Q: The target is holo-[acyl-carrier-protein] synthase from Bacillales: MIYGIGIDIQEITQFEEILHRQQDRFLRRIFTDQELSYCSRYNSPAQHLAARWAVKEAFLKAAGTGLRGGYRLADLEVSNLPSGKPELILHGQVREDMERAGVNVYISLSHSGDYAAGQVVLWTTVSVSCPCTG

The starting minibinder is: NEEERLAEKLISLLRELKEEDSDDTFYKILAVAQEMYDNGYREAVLKIAEEFLKESDTDEIAFVIQRAKSAKN

Backbone model:
């Protein structure tokens, strides 16, 4: 059963300005070292960072707490499998909360033209078993 | 009023970040700014953050502005 759903769209030029300033401390508040390393392999890292930010925003919308839940953006790590398929790896408090709630996270992201998009689906298995079994 | 209360809190946190630049203070700023634009006070966030940007041109303040401009709530 769907536990939550979120989508976010980001204008890539917003991230071009951030990258132009080259402030590593700021970027490391938002992105993990692995995310930054992955995105830096591209000629235009901004669109890849924008997509990851869109996924992080989409997650916060799907979870319903926003940043008021005490989550850190670097704890929402977008990683790519060897196939290229993206996944969201949760760390810290957000990982513990999602595990406690029995919630699985599924993501998609893309960029085209001036925009990047991220989508998150939070999913839980709904049991239809009668409580009296057992 | 609630807008004024949140605006004063945002201003206080932005001053604190300038003095002690901590991750905790940064995330508190993002949380308050989010509460403000979720409640229809997006223009107040922009006005406050743009004033601080004139005094301290940091990526943290620019990011607050960019998030507020992107908010469609």
């Amino acid at each position: 059963m769907i536990y939550g759903i979120g989508i976010d769209i980001q204008e890539i030029t917003q991230f071009e300005e951030i990258l132009h300033r080259q402030q590593d401390r700021f970027l490391r508040r938002i992105f993990t070292d692995q995310e930054l390393s992955y995105c830096s392999r591209y000629n235009s890292p901004a669109q890849h960072l924008a997509a990851r930010w869109a996924v992080k925003e989409a997650f916060l919308k799907a979870a319903g707490t926003g940043l008021r839940g005490g989550y850190r953006l670097a704890d929402l790590e977008v990683s790519n499998l060897p196939s290229g398929k993206p996944e969201l790896i949760l760390h810290g408090q957000v990982r513990e909360d999602m595990e406690r709630a029995g919630v699985n996270v599924y993501i998609s992201l893309s960029h085209s033209g001036d925009y990047a998009a991220g989508q998150v689906v939070l999913w839980t298995t709904v049991s239809v078993s009668c409580p009296c079994t057992g | 009023n609630e807008e004024e209360r949140l605006a004063e809190k945002l201003i206080s946190l932005l001053r604190e970040l300038k003095e002690e630049d901590s991750d905790d203070t940064f995330y508190k700023i993002l949380a308050v700014a989010q509460e403000m634009y979720d409640n229809g006070y997006r223009e107040a966030v922009l006005k406050i953050a743009e004033e601080f940007l004139k005094e301290s041109d940091t990526d943290e303040i620019a990011f607050v502005i960019q998030r507020a401009k992107s908010a469609k709530n």

A: Every structure and binding effect here is a computed prediction, not a measurement.

Q: Should I expect Asp57Pro with Ala62Gln to boost binding?

A: Yes, a boost is predicted, and this becomes the incumbent. Neither binder position, 57 in a loop or 62 in helix 4, steadily touches the target before or after. Binder Asp21 gains a backbone hydrogen bond to target Arg25. Proline may stiffen the loop, but the contacts single out neither edit.

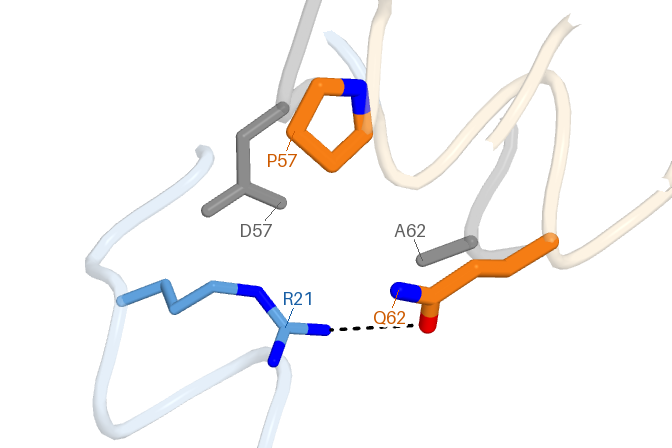
Asp57Pro and Ala62Gln near target Arg21, with old side chains gray, new ones orange and target residues blue. Dashes in these pictures mark polar contacts in a single prediction; a bond that most other predictions lack is treated as absent in the text.

Q: Does Arg67Leu undermine what the incumbent already does well?

A: Yes, it undermines predicted binding, so arginine stays. From helix 4, it forms a salt bridge with target Glu57 and rests against target Leu67. The leucine only grazes target Trp53, suggesting that this site needs arginine's charge and reach.

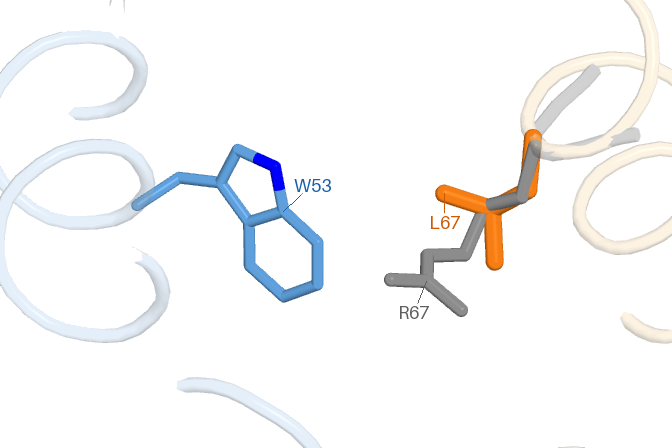
Arg67Leu beside target Trp53, with the old binder overlaid on the new pose.

Q: So if I introduce Asp59Glu, does binding go down?

A: No, predicted binding holds steady, and the incumbent stands. Either acid at this helix 4 position pairs with target Arg21 and touches target Gln23 and Phe26. Glutamate loses contact with target Ile18 at no apparent cost.

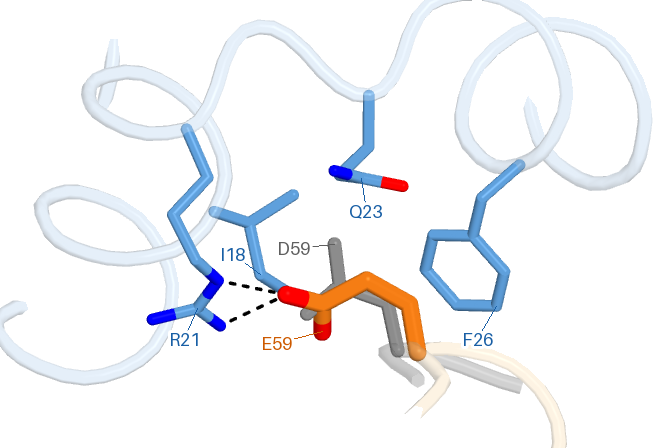
Asp59Glu with target Ile18, Arg21, Gln23 and Phe26.

Q: For the variant with Asp59Asn and Glu60Phe, which way does binding move?

A: Downward in the prediction, so neither is kept. Asn59 hydrogen-bonds to target Ile18 and Gln23, and Phe60 still meets target Phe26, but the salt bridges to target Arg21 and Arg29 disappear. Removing both acids beside these arginines may be the cost, though the edits' shares are unclear.

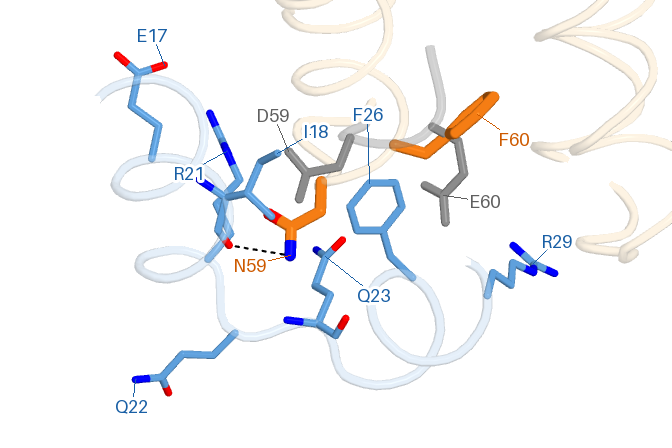
Asp59Asn and Glu60Phe among target residues including Ile18, Arg21, Phe26 and Arg29.

Q: Should I expect a boost from Gln34Phe?

A: No, expect a decline; glutamine stays. This helix 2 position trades contact with target Arg68 for target Leu67, and binder Asp38 loses its salt bridge to that arginine. The new hydrophobic contact apparently cannot repay those losses.

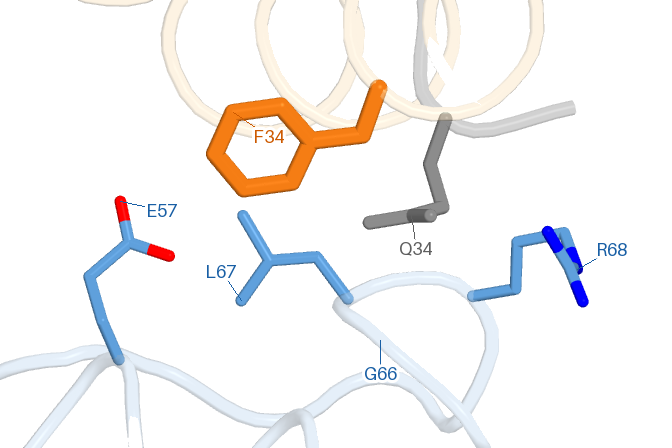
Gln34Phe with target Glu57, Gly66, Leu67 and Arg68.

Q: Do Leu30Tyr and Gln62Tyr undermine the incumbent?

A: Yes, modelled binding weakens, and both are dropped. Tyr30, in helix 2, keeps leucine's contact with target Leu67 and adds a hydrogen bond to target Glu57, while Tyr62 finds no steady partner. The binder shifts, however, and loses contacts with target Ile18, Arg68 and Leu73, perhaps to accommodate the added bulk.

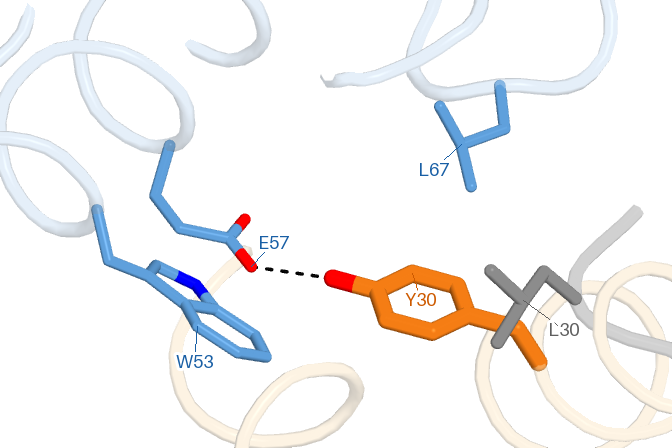
Leu30Tyr with target Trp53, Glu57 and Leu67.

Q: If I introduce Asp59Ala, does binding go down?

A: No, predicted binding goes up, making this the incumbent. Alanine gives up the salt bridge to target Arg21 but nestles against that residue and target Ile18 and Phe26. Binder Gln62 and Gln66 now reach target Ile18, and Gln66 also meets target Trp53. A small nonpolar side chain may let helix 4 settle better on this largely hydrophobic patch.

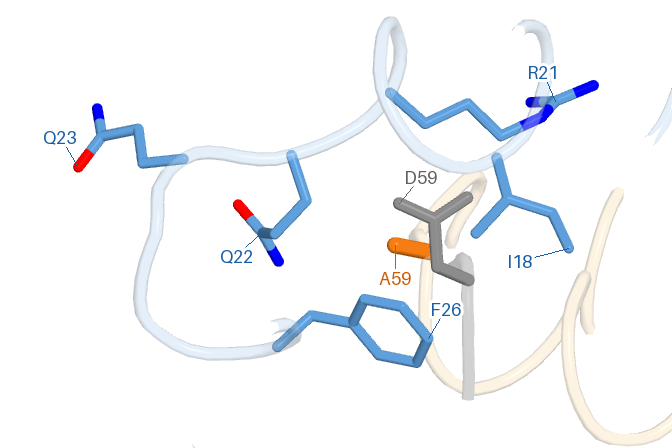
Asp59Ala with target Ile18, Arg21, Gln22, Gln23 and Phe26.

Q: Which direction does binding take with Ala59Asn and Phe63Tyr?

A: Downward, as computed, so the incumbent stays. Asn59 hydrogen-bonds to target Arg21 and Gln23, and Tyr63 to target Glu57, but binder positions 62 and 63 both lose target Ile18. Together, the polar additions seem a poor exchange for close nonpolar contact.

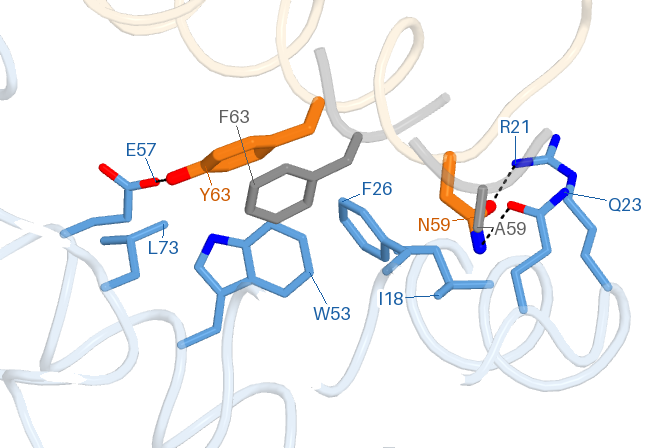
Phe63Tyr and Ala59Asn among target residues including Ile18, Arg21, Gln23 and Glu57.

Q: Should I expect Asp21Tyr with Ala59Glu to boost binding?

A: No, expect a large decline; neither carries forward. In its loop, binder Asp21 forms salt bridges with target Arg25 and Arg29, whereas tyrosine only touches and hydrogen-bonds to Arg29. Glu59 keeps target Phe26 but exchanges target Ile18 and Arg21 for Gln22. Lost charge pairing and a poorer helix fit could both contribute.

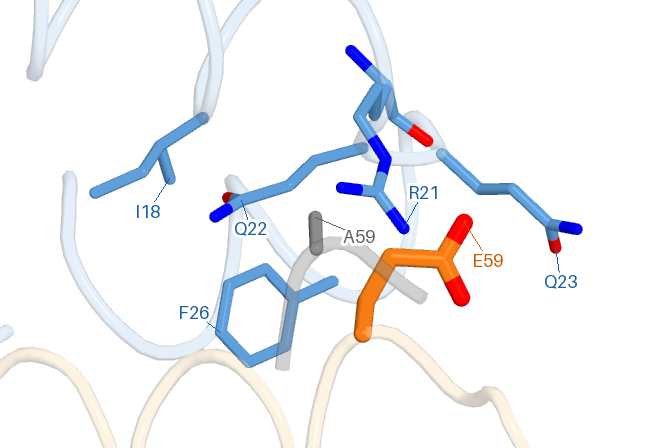
Ala59Glu with target Ile18, Arg21, Gln22, Gln23 and Phe26.

Q: Does Gln66Leu undermine what the incumbent does well?

A: No, it is predicted to build on it, and joins the incumbent. Leucine retains this helix 4 position's contacts with target Gln14, Ile18 and Trp53 and adds target Phe15. These mostly nonpolar neighbours plausibly suit it better than they suit an amide.

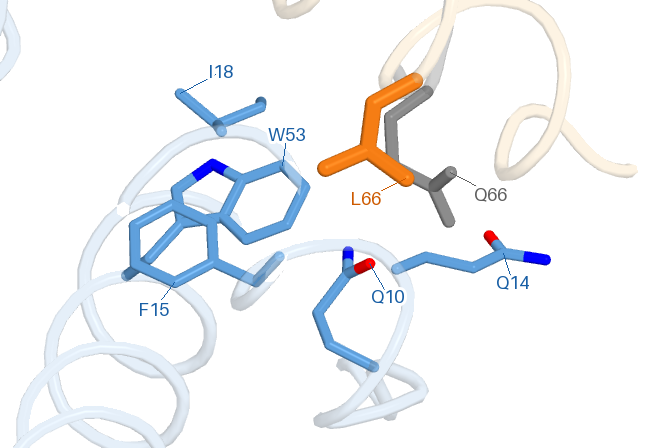
Gln66Leu with target Gln10, Gln14, Phe15, Ile18 and Trp53.

Q: So if I introduce Ala59Gly and Glu60Asp, does binding go down?

A: Yes, it drops in the prediction, and both are discarded. Asp60 preserves the contact with target Phe26 and the salt bridge to target Arg29. Alanine lies against target Gln23 and Phe26, while glycine merely brushes the surface. Glycine may also loosen the helix, though the shorter acid could share the blame.

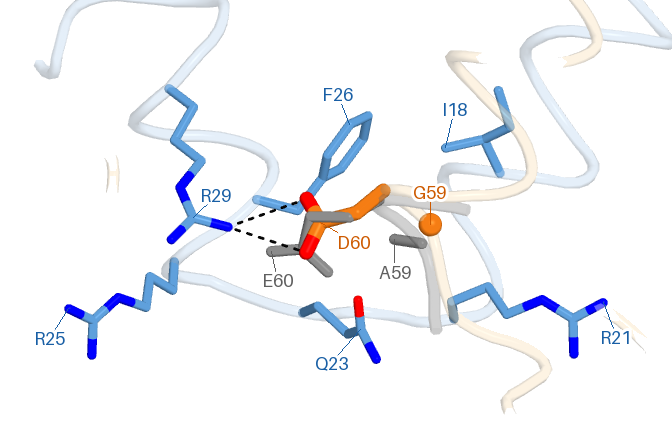
Glu60Asp and Ala59Gly among target residues including Gln23, Phe26 and Arg29.

Q: For Tyr27Phe with Arg67Asn, what is the direction of any change?

A: Steeply downward for predicted binding, so the incumbent holds. Binder Tyr27, in helix 2, hydrogen-bonds to the backbone of target Arg29 and Leu73; phenylalanine touches both but lacks the necessary hydroxyl. Asn67 swaps the salt bridge to target Glu57 for a hydrogen bond to target Trp53. Either loss could matter.

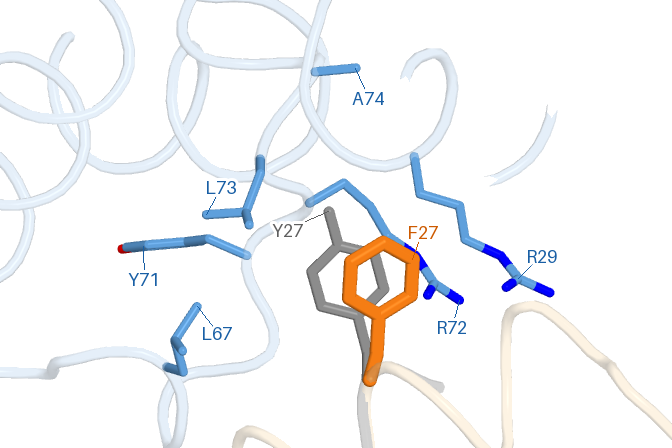
Tyr27Phe among target residues including Arg29, Arg72 and Leu73.

Q: Should I expect a boost from Leu17Phe with Ser70Asn?

A: Yes, a boost is expected, and both enter the incumbent. In helix 1, Phe17 reaches target Arg29, where leucine has no steady contact. In helix 4, Asn70 maintains serine's hydrogen bond to target Gln10. An aromatic ring against arginine is often favorable, but neither edit is tested alone.

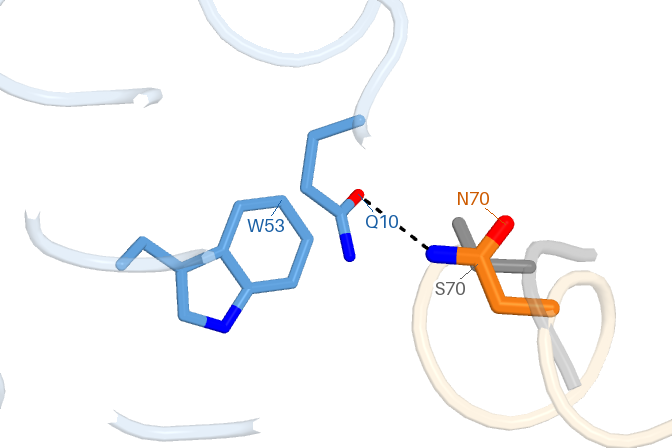
Ser70Asn with target Gln10 and Trp53.

Q: Does Gln34Leu undermine the incumbent?

A: Yes, computed binding suffers, so Gln34 remains. Glutamine now sits against target Gly66 and hydrogen-bonds to the backbone of target Leu67, while leucine only skims them. As with phenylalanine earlier, a nonpolar side chain seems ill suited to gripping this target loop.

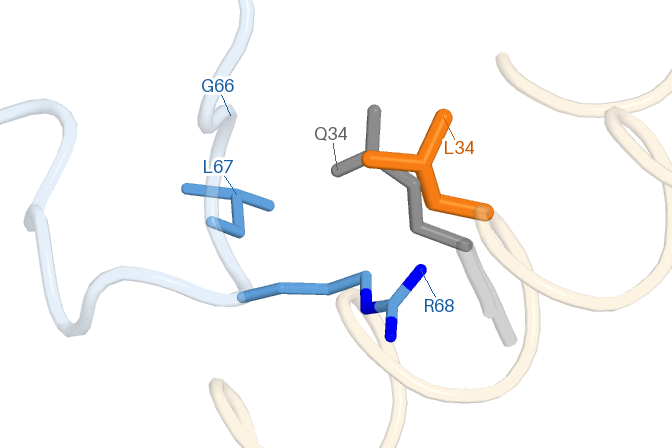
Gln34Leu with target Gly66, Leu67 and Arg68.

Q: If I introduce Glu43Gln and Leu53Phe, does binding go down?

A: No, it is predicted to hold steady, leaving the incumbent in place. Both positions lie in binder helix 3 and start without steady target contacts. Gln43 still has none, and Phe53 reaches target Arg21 without evident benefit.

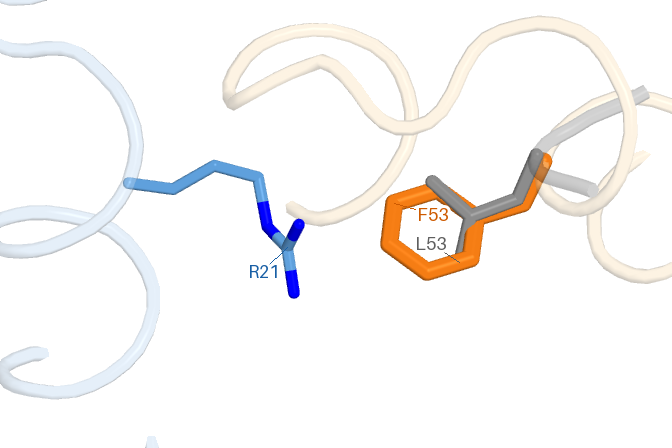
Leu53Phe beside target Arg21.

Q: For Glu43Gln alone, which way does binding move?

A: Neither way in the prediction, so it is not adopted. Neither the acid nor the amide engages the target, which probably explains why the charge matters little.

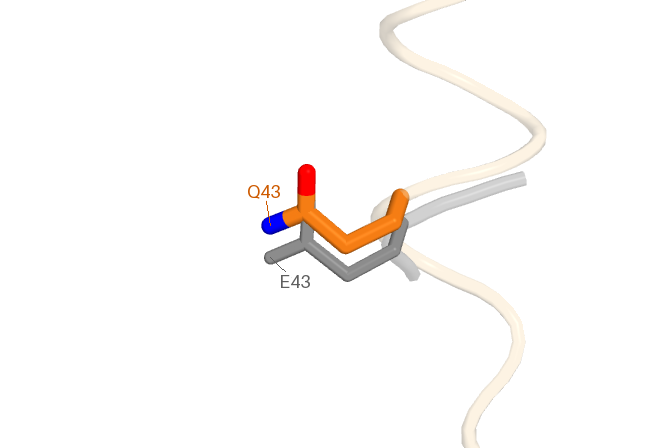
Glu43Gln, with no target residue close enough to draw.

Q: Should I expect Leu66Phe to boost binding?

A: No, expect a sharp decline; leucine stays. The ring keeps target Gln14 and Ile18 but loses target Trp53 and meets target Glu17 instead. Since glutamine and leucine both reach Trp53, shape appears to count here alongside hydrophobicity.

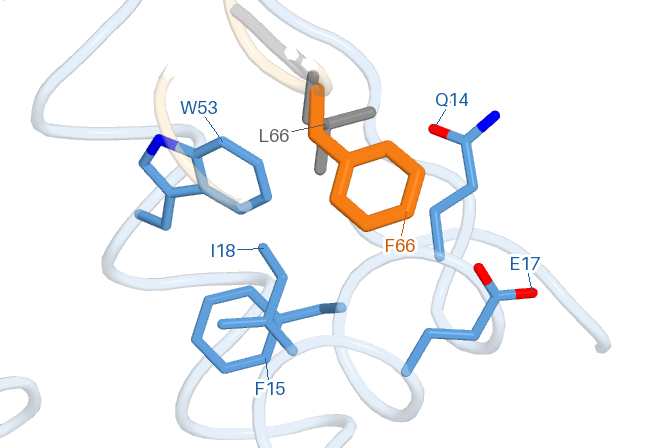
Leu66Phe with target Gln14, Phe15, Glu17, Ile18 and Trp53.

Q: Do Phe63Leu and Arg67His undermine what the incumbent does well?

A: Yes, severely, according to the prediction, and neither is retained. Leu63 keeps target Phe26, Ile30 and Trp53 but loses target Ile18 and Leu73. His67 offers target Glu57 a hydrogen bond in place of a salt bridge, and binder Leu66 loses target Trp53. The pair probably weakens both the hydrophobic fit and the charge pairing of helix 4.

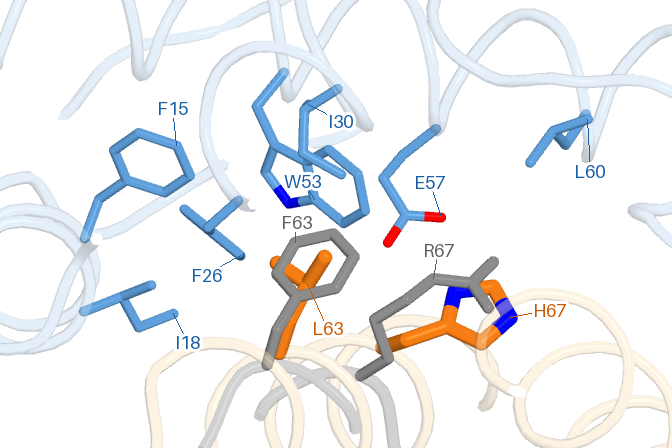
Phe63Leu and Arg67His among target residues including Ile18, Phe26, Trp53 and Glu57.

Q: So if I introduce Leu53Phe alone, does binding go down?

A: No, modelled binding stays level, and the incumbent is unchanged. Phenylalanine again touches target Arg21 where leucine has no steady partner, so an extra contact need not bring a gain.

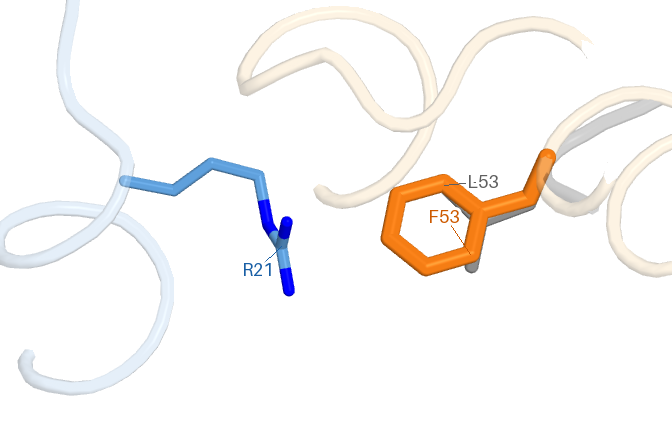
Leu53Phe next to target Arg21.

Q: Which design comes out best overall?

A: The incumbent carrying Leu17Phe, Asp57Pro, Asp59Ala, Ala62Gln, Gln66Leu and Ser70Asn. It is predicted to bind far better than the start, with a confidently modelled interface: NEEERLAEKLISLLREFKEEDSDDTFYKILAVAQEMYDNGYREAVLKIAEEFLKESPTAEIQFVILRAKNAKN

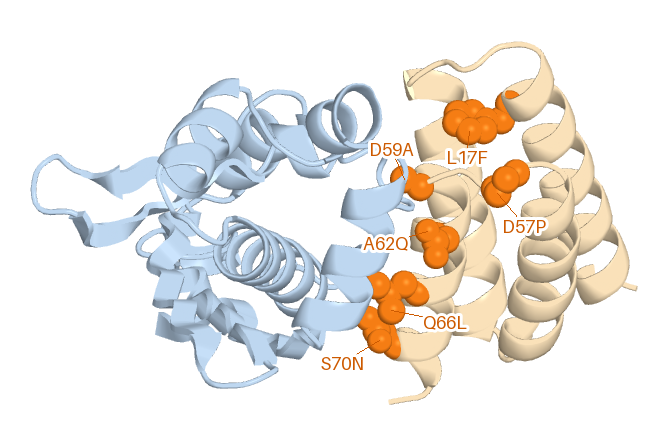
The final complex, with the target pale blue, the binder pale orange and side chains that differ from the start as orange spheres.

Q: What does this target want from a binder?

A: The predictions favor a closely fitted nonpolar face on binder helix 4: small Ala59 against target Phe26, aromatic Phe63 among target Ile18, Phe26, Ile30, Trp53 and Leu73, and aliphatic Leu66 against target Ile18 and Trp53.

Around that face, they favor complementary charges and hydrogen bonds. Binder Arg67 pairs with target Glu57, while binder Asp21, Asp23 and Glu60 pair with target Arg29, which binder Phe17 also touches. Binder Tyr27 and Gln34 hydrogen-bond to the target's backbone, and binder Asn70 to target Gln10. The evidence is cleanest at binder positions 34, 59, 66 and 67, where single edits change the outcome.

They disfavor hydrophobic replacements for Gln34, phenylalanine at 66 and loss of the positive charge at 67. Paired edits also caution against removing the acids at 21 and 60, the hydroxyl at 27 or the ring at 63, and against adding hydrogen bonds at the expense of the nonpolar fit.